Reshaping a minibinder for a staphylococcal phosphatase

The target is a HAD family phosphatase from Staphylococcus, possibly a single domain of it, and the starting design is an 89-residue minibinder. All structures and effects on binding here are computed, and none has been tested experimentally.

Target: MIYVFDIDGTICFNGKNINSTLIKKIKALEENNEVLFASARPIRDLLPVVKAFESNTLIGGNGSIISINNSIQVVKQIPMKEYRLIKQIITDYNLKFIIDDSFNYSANVDSNNSIFKQLDPDNLAKNVSSEKIINPIKIILVDIASELYPKIKQYLIENGCNLSIHFHEKDNNIDITSKNVNKYITLRNIIGEKPYIAFGNDINDFELLKYADQAFYVSDNEKASVPQKFKIIPARVEALLKTLEGKIN

Starting design: MEELFKQMTPFEQKKMLFKLFVRIFNDEEDEEAISQFKSFFRYFKKNHPEEVNEIVTIEDDMPIAELLFNMIDFMSQYSGDELEEIRSN

Predicted starting complex, target first:
């Protein structure tokens, strides 16, 4: 059987690592099953969390990047036309940004920025100039001045038909990726029509969970309004261990 | 239901849209839920443009797979405590 695990909020509860007993349980599951991981994190930021599984198939960037046998491949990037338009407004308005390539990144944010502090926690990649980005995967426009924000938003609405854009107005940030990227589409490109069991905890996992043979929704809210197919299990290591024990035996 | 939806607060409207989203995910052939979601989303977007990513489109003849994708894209713009409140029964 194929098992697919989301990471943050599903099997990793501290943003840094997976509980060692849970790692051992997933390793035991692998004796008779195939295990894949699917994360919103780029592969660069996922690797420190999944060190014990670094050679496994990893779906990163919410489906935009994969790692198979430690080889990173881009599945879907921001189209270069839209990338050039975004670079133009970055220059014109002197915007702060984080731009992810397949592994490296380009960032001009202050070292104290909370998003930047979480970026590349193991120092595996290089901060390069934006001109050296080959496959732009994700752009975060960071700390946009409140008076500029409506103008930047309007520009992106007018020019972003091939983009997925999330406006975080309360934080003055904008997250930009390619349109039509998700974990499920990328999983199907890898496994075809094979059945799988999935564990997830968020809206970006809903398609992954919907089309699984069994779907586990990891949440401490036992009354969460989720599709009936999703079996809610507590967001705790003990609940995951119990669930996986039933699958091994 | 359209008249009741228009009288809801923007938060109550988001909660109703999420409930319809869950119904459609449970049953892709639920034509009533699909029709209601499409109608309510267009009203919500028109009357509360600040609450919706204007790039997200929901069209009457949209295939179900594209509809589900765009519904997820819409819902993914909410995060943290707001999303938890929207998802709560």
């Amino acid at each position: 059987m194929i098992y697919v695990f989301d990471i943050d909020g599903t099997i990793c509860f501290n943003g840094k690592n997976i509980n060692s007993t849970l790692i051992k349980k997933i390793k035991a599951l692998e004796e008779n099953n195939e295990v894949l991981f699917a994360s919103a994190r780029p592969i660069r930021d996922l690797l420190p969390v999944v060190k014990a599984f670094e050679s496994n198939t990893l779906i990163g960037g919410n489906g935009s990047i994969i790692s198979i046998n430690n080889s990173i491949q881009v599945v879907k990037q921001i189209p270069m036309k839209e990338y050039r338009l975004i670079k133009q407004i970055i220059t014109d308005y002197n915007l702060k940004f984080i731009i992810d390539d397949s592994f490296n990144y380009s960032a001009n944010v202050d070292s104290n920025n909370s998003i930047f502090k979480q970026l590349d926690p193991d120092n595996l990649a290089k901060n390069v100039s934006s001109e050296k980005i080959i496959n732009p995967i994700k752009i975060i426009l960071v700390d946009i001045a409140s008076e500029l924000y409506p103008k930047i938003k309007q520009y992106l609405i007018e020019n972003g038909c091939n983009l997925s854009i999330h406006f975080h107005e309360k934080d003055n940030n904008i997250d930009i990726t390619s349109k039509n990227v998700n974990k499920y589409i990328t999983l199907r490109n890898i496994i075809g029509e094979k059945p799988y069991i999935a564990f997830g905890n968020d809206i970006n996992d809903f398609e992954l969970l919907k089309y699984a043979d069994q779907a586990f929704y990891v949440s401490d809210n036992e009354k969460a309004s989720v599709p009936q197919k999703f079996k809610i299990i507590p967001a705790r290591v003990e609940a995951l261990l119990k669930t996986l024990e039933g699958k091994i035996n | 239901m359209e008249e009741l939806f228009k009288q809801m607060t923007p938060f109550e409207q988001k909660k109703m849209l999420f409930k319809l989203f869950v119904r459609i995910f449970n049953d892709e052939e639920d034509e009533e839920a699909i029709s209601q979601f499409k109608s309510f989303f267009r009203y919500f977007k028109k009357n509360h443009p600040e609450e919706v990513n204007e790039i997200v489109t929901i069209e009457d003849d949209m295939p179900i797979a594209e509809l589900l994708f765009n519904m997820i894209d819409f819902m993914s713009q909410y995060s943290g405590d707001e999303l938890e409140e929207i998802r709560s029964n």

The binder lays helix 2 across target I203, F206, K210 and P227. Helix 4 reaches target H166, N180 and I203, a loop at binder positions 53 to 55 meets the target strand around I165, and helix 5 ends near target S225. Throughout, residues numbered above 89 are the target's. Each step mutates the incumbent, the best design so far.

Problem: Any binding penalty from F69D?

Solution: None is predicted, and no bonus either, so the start stays. F69 rests on target N180 and I185, whereas aspartate sits near the like-charged E207. Binder D73 also loses its hydrogen bonds to target S164 and H166, suggesting that these contacts contribute little.

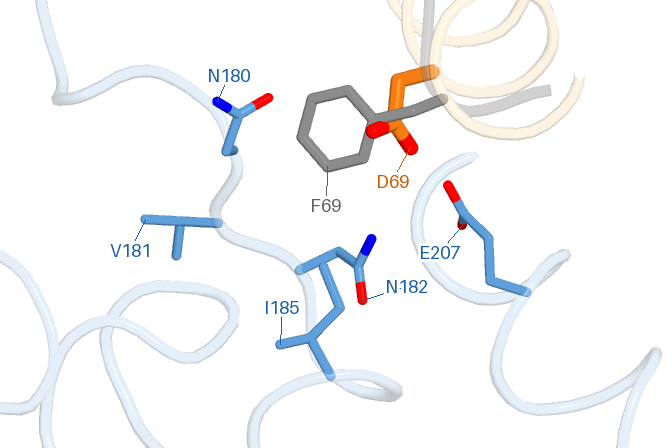
F69D near target N180, I185 and E207, with the old side chain gray, the new one orange and target residues blue. Throughout, dashed lines are the polar contacts of just the one model drawn; the text counts only contacts that most of the models share.

Problem: Any binding benefit from E28W?

Solution: None. It is a large predicted liability. E28 forms a salt bridge with target K210 and a hydrogen bond to Y211. With tryptophan, the binder has no reliable placement, so that carboxylate is probably an anchor.

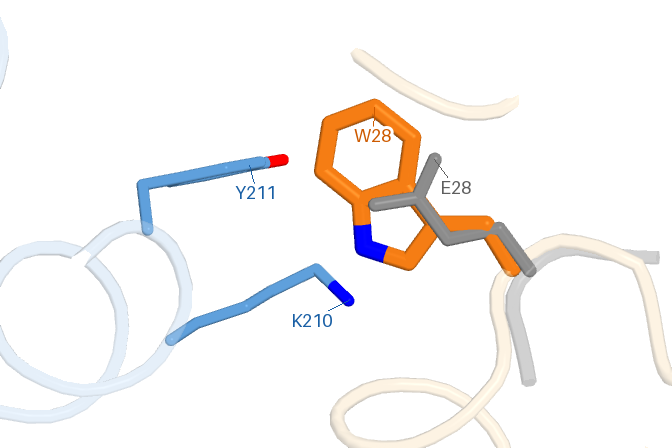
E28W overlaid on the earlier pose, beside target K210 and Y211.

Problem: Briefly, what does F21H+E28I do to binding?

Solution: It severely impairs predicted binding. The mutations replace the ring against target F206 and the charge paired with K210, and no convincing complex emerges. Losing E28 may suffice, but F21H could share the blame.

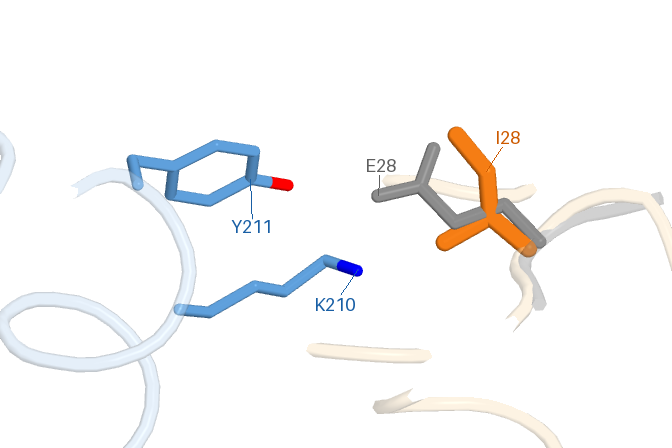
E28I overlaid on the earlier pose, beside target K210 and Y211.

Problem: Would ordering F18W+F25V give me a better binder?

Solution: Yes, a far better one is predicted, and it becomes the incumbent. W18 keeps target I203, reaches F206 and hydrogen-bonds to the S225 backbone, which phenylalanine's side chain cannot do. The smaller V25 gives up target F206 and E207 but retains K210 and P227. The tryptophan is a tempting explanation, though this step cannot divide the credit.

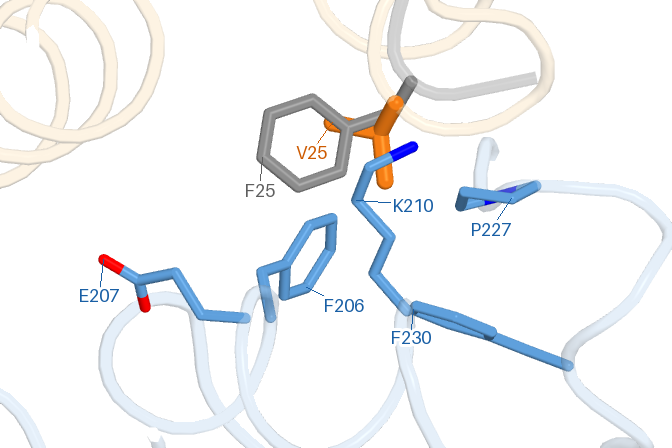
F25V among target F206, E207, K210 and P227.

Problem: Should R87E be considered a gain-of-binding variant?

Solution: No, it suffers a large predicted loss. This helix 5 position keeps its backbone bond to target S225 but trades a salt bridge with D202 for a hydrogen bond to Y217. Putting an acid near D202 plausibly turns attraction into repulsion.

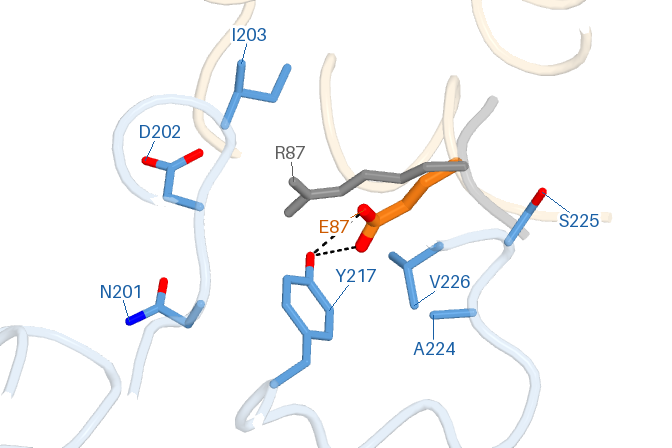
R87E near target D202, Y217 and S225.

Problem: True or false: N53A+Q77S would outperform the incumbent.

Solution: False, it is expected to underperform. A53 still touches target F167 but loses asparagine's hydrogen bond to the I165 backbone, while the shorter S77 drops glutamine's bond to H166. Either loss could matter.

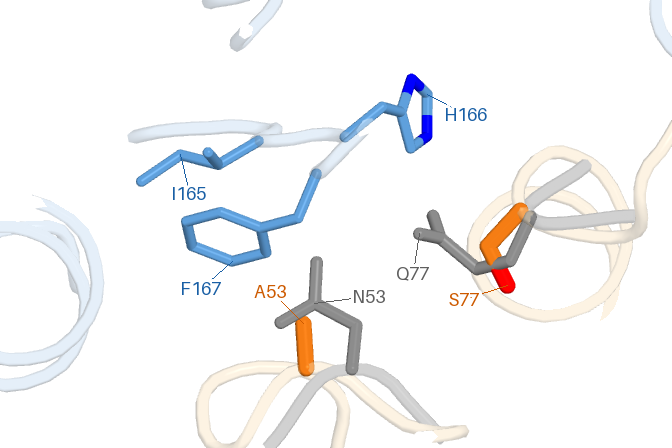
N53A+Q77S beside target I165, H166 and F167.

Problem: Does N53S+F69K carry a binding penalty?

Solution: Yes, a predicted penalty. S53 loses the bond to target I165, and K69 only grazes the area around N180 where the ring was seated. Since position 69 tolerated aspartate, suspicion leans toward N53S, though lysine is not cleared.

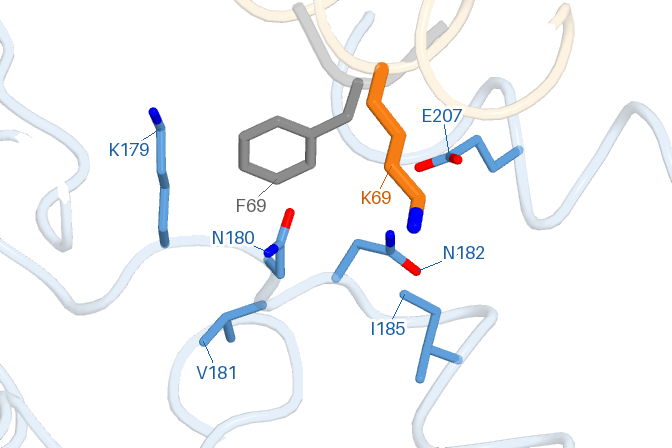
F69K near target N180, N182, I185 and E207.

Problem: Does binding benefit from I72W+S76L?

Solution: No, the predicted cost is large. On helix 4, I72 nestles against target I203 and E207, while S76 skims H166 and I203. Enlarging both leaves the binder's placement uncertain, perhaps because this face lacks room.

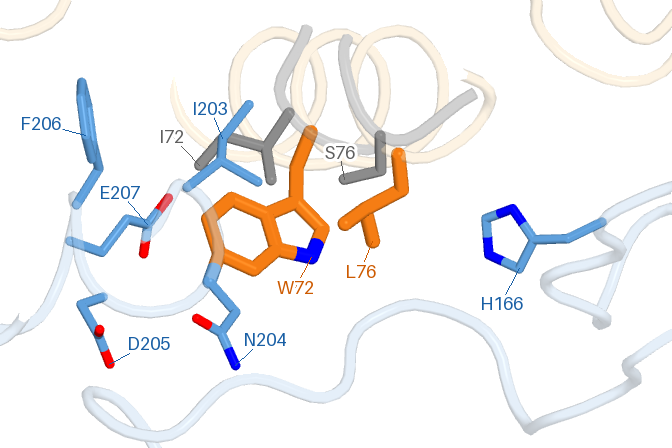
I72W+S76L overlaid on the earlier pose, near target H166, I203 and E207.

Problem: In short, how does N53Y+R87Q affect binding?

Solution: Hardly at all in the model, so the incumbent stays. Y53 swaps the bond to target I165 for a backbone pairing with F167. Q87 loses the D202 salt bridge but hydrogen-bonds to Y217. The bridge may be dispensable, unless tyrosine is compensating.

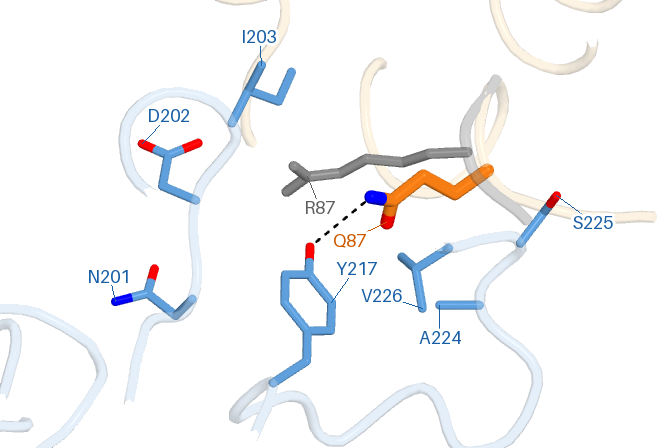
R87Q near target D202, Y217 and S225.

Problem: Would I get a better binder by ordering K19L+N26R?

Solution: No, a far worse one is predicted. Position 19 only brushes target S225 either way. N26 lies against target P227, whereas R26 makes glancing contact with P227 and K210. A long, positive side chain may fit poorly beside that lysine, but neither mutation is tested alone.

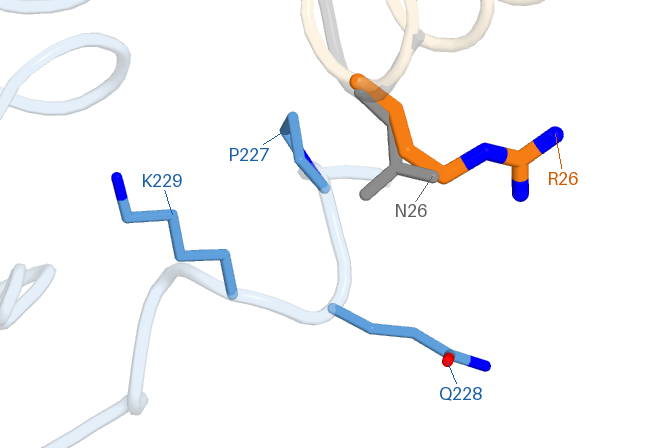
N26R beside target P227, Q228 and K229.

Problem: Does N53Y+I72L count as a gain-of-binding variant?

Solution: No, modeled binding falls sharply. Y53 leans on target K153 and F167 without the I165 bond, while L72 keeps isoleucine's partners and adds F206. These contacts do not explain so large a drop. N53Y appeared in a tie earlier, which hints that shape matters at 72.

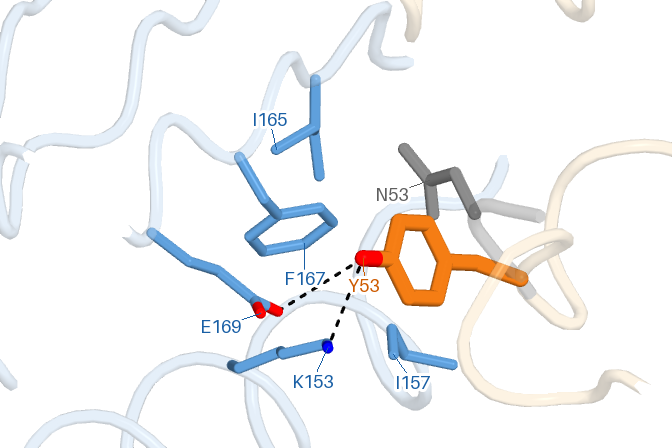
N53Y near target K153, I165 and F167.

Problem: True or false: V25A+S76N would beat the incumbent.

Solution: False, it is predicted to bind less well. A25 keeps the backbone bond to target K210 and touches F206, but loses valine's packing with K210 and P227. N76 makes fuller contact with target I203. Alanine may be too small, although asparagine could also contribute.

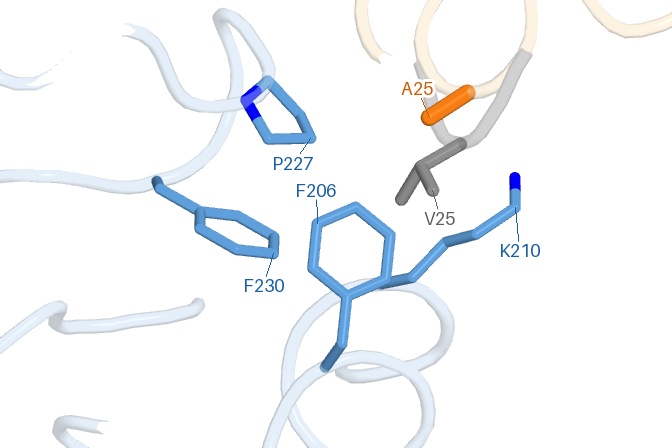
V25A among target F206, K210 and P227.

Problem: Is there a binding penalty for F69Q?

Solution: Neither penalty nor bonus is predicted, and the incumbent remains. Packing against target K179, N180 and V181 fades to light contact around N180, and binder D73 again loses both hydrogen bonds. The ring at 69 looks optional.

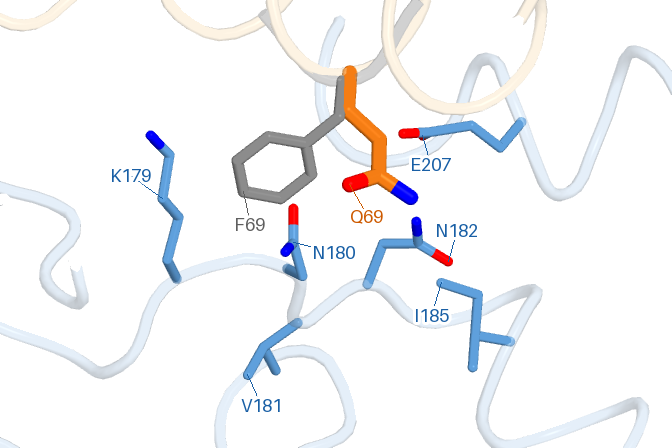
F69Q near target K179, N180 and V181.

Problem: Is there a binding benefit to F21Y+R87A?

Solution: None, and the computed loss is large. Y21 sits loosely where phenylalanine pressed on target I203 and F206, and A87 cannot pair with D202. The binder shifts, shedding hydrogen bonds to target I165, K210 and Y211. A hydroxyl may suit this greasy patch poorly, but the two effects are entangled.

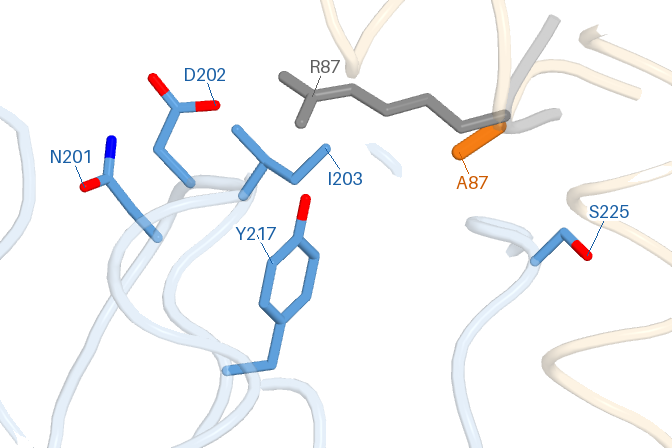
R87A near target D202, Y217 and S225.

Problem: Briefly, what does S76W+Q77N mean for binding?

Solution: It greatly impairs predicted binding, leaving no dependable docked arrangement. A bulky ring replaces the serine near target H166 and I203, and the glutamine bonded to H166 is shortened. As with I72W+S76L, crowding is a possible cause.

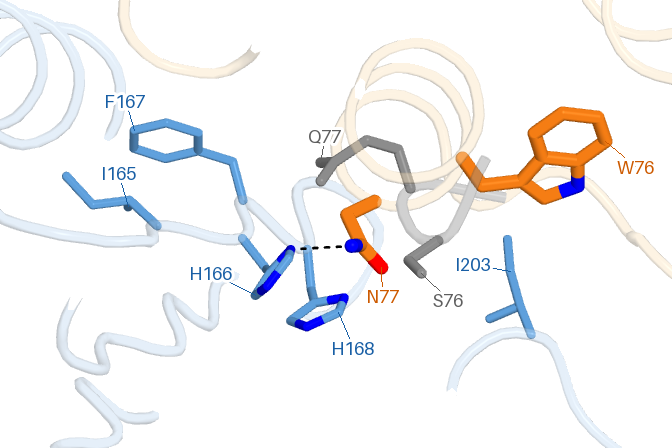
S76W+Q77N overlaid on the earlier pose, near target H166 and I203.

Problem: Would ordering E54L get me a better binder than I have now?

Solution: Yes, a better one is predicted, and it takes over as incumbent. E54 touched target I157, while L54 lies on H166. Its neighbors now pair backbone to backbone with the target strand, N53 with F167 and I55 with I165, as N53 gives up its old bond. Leucine seems to help the loop settle along the strand's edge.

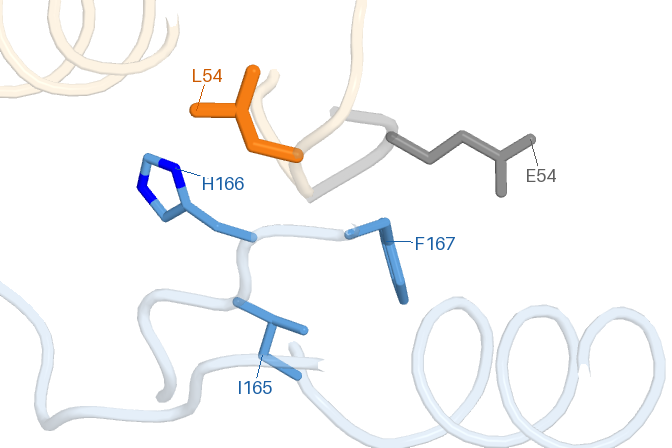
E54L beside target I165, H166 and F167, with the old binder overlaid on the new pose.

Problem: Is I24Y+I55W a gain-of-binding variant?

Solution: No, predicted binding drops steeply. Position 24 goes from grazing target K210 to a backbone hydrogen bond with it. W55 still covers target I157, I165 and F167, but both backbone pairings with the strand vanish. Tryptophan may pry the loop out of register, though I24Y is not ruled out.

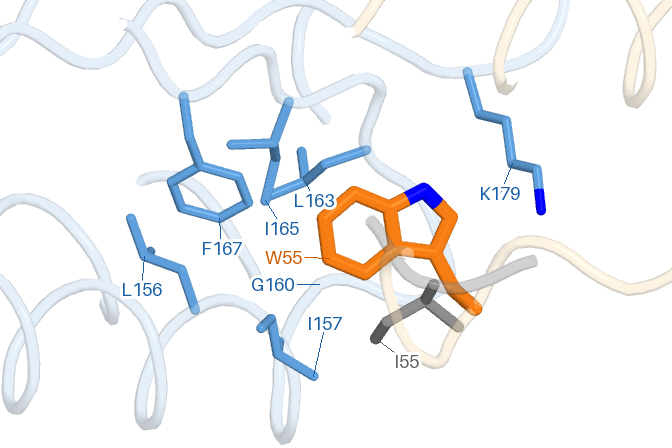
I55W near target I157, I165 and F167, with the old binder overlaid on the new pose.

Problem: True or false: V25M would outperform the incumbent.

Solution: True, it is expected to bind better, and it is kept. In the incumbent, V25 touches target F206, K210 and P227. Methionine has the same partners, and binder I72 now also reaches F206. The longer, flexible side chain probably fills this site more snugly.

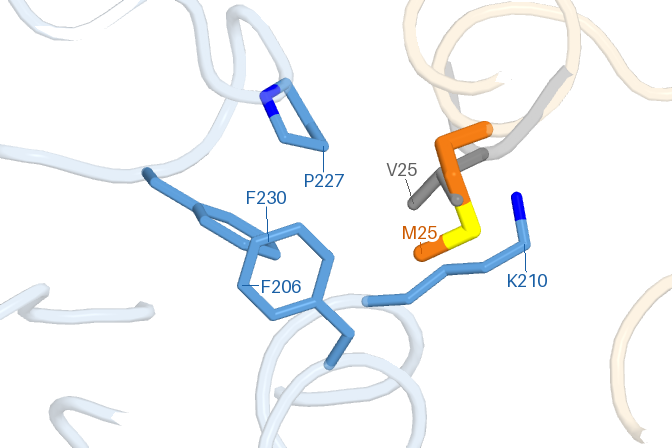
V25M among target F206, K210, P227 and F230.

The best design is F18W+F25M+E54L relative to the start. It is predicted to bind far better, with a confidently modeled interface.

Final design: MEELFKQMTPFEQKKMLWKLFVRIMNDEEDEEAISQFKSFFRYFKKNHPEEVNLIVTIEDDMPIAELLFNMIDFMSQYSGDELEEIRSN

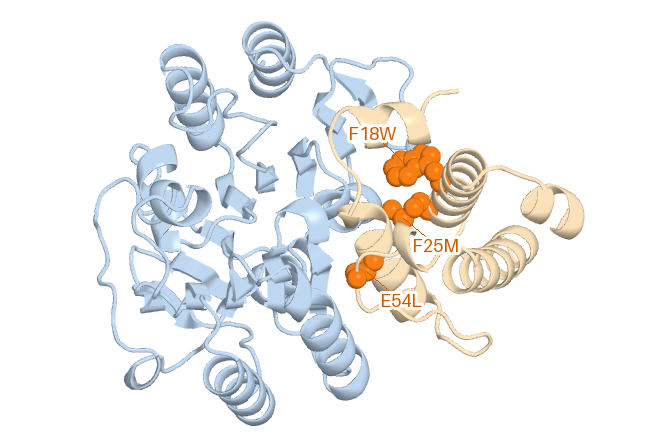
The final complex, with the target pale blue, the binder pale orange and the side chains of W18, M25 and L54 as orange spheres.

The predictions favor a binder that covers target I203, F206 and P227 with fitted hydrophobic side chains: tryptophan at 18, phenylalanine at 21, methionine at 25 and isoleucine at 72. Beside that patch, they favor glutamate at 28 to hold target K210 and Y211, and a loop of N53, L54 and I55 that pairs with the target strand. Position 69 appears forgiving, while 87 suits arginine and perhaps glutamine.

They argue against replacing E28 or putting an acid at 87. More tentatively, since the evidence comes from paired mutations, they disfavor large side chains at 76, tryptophan at 55 or 72, leucine at 72, polar rings at 21, arginine at 26 and very small residues at 25 or 53.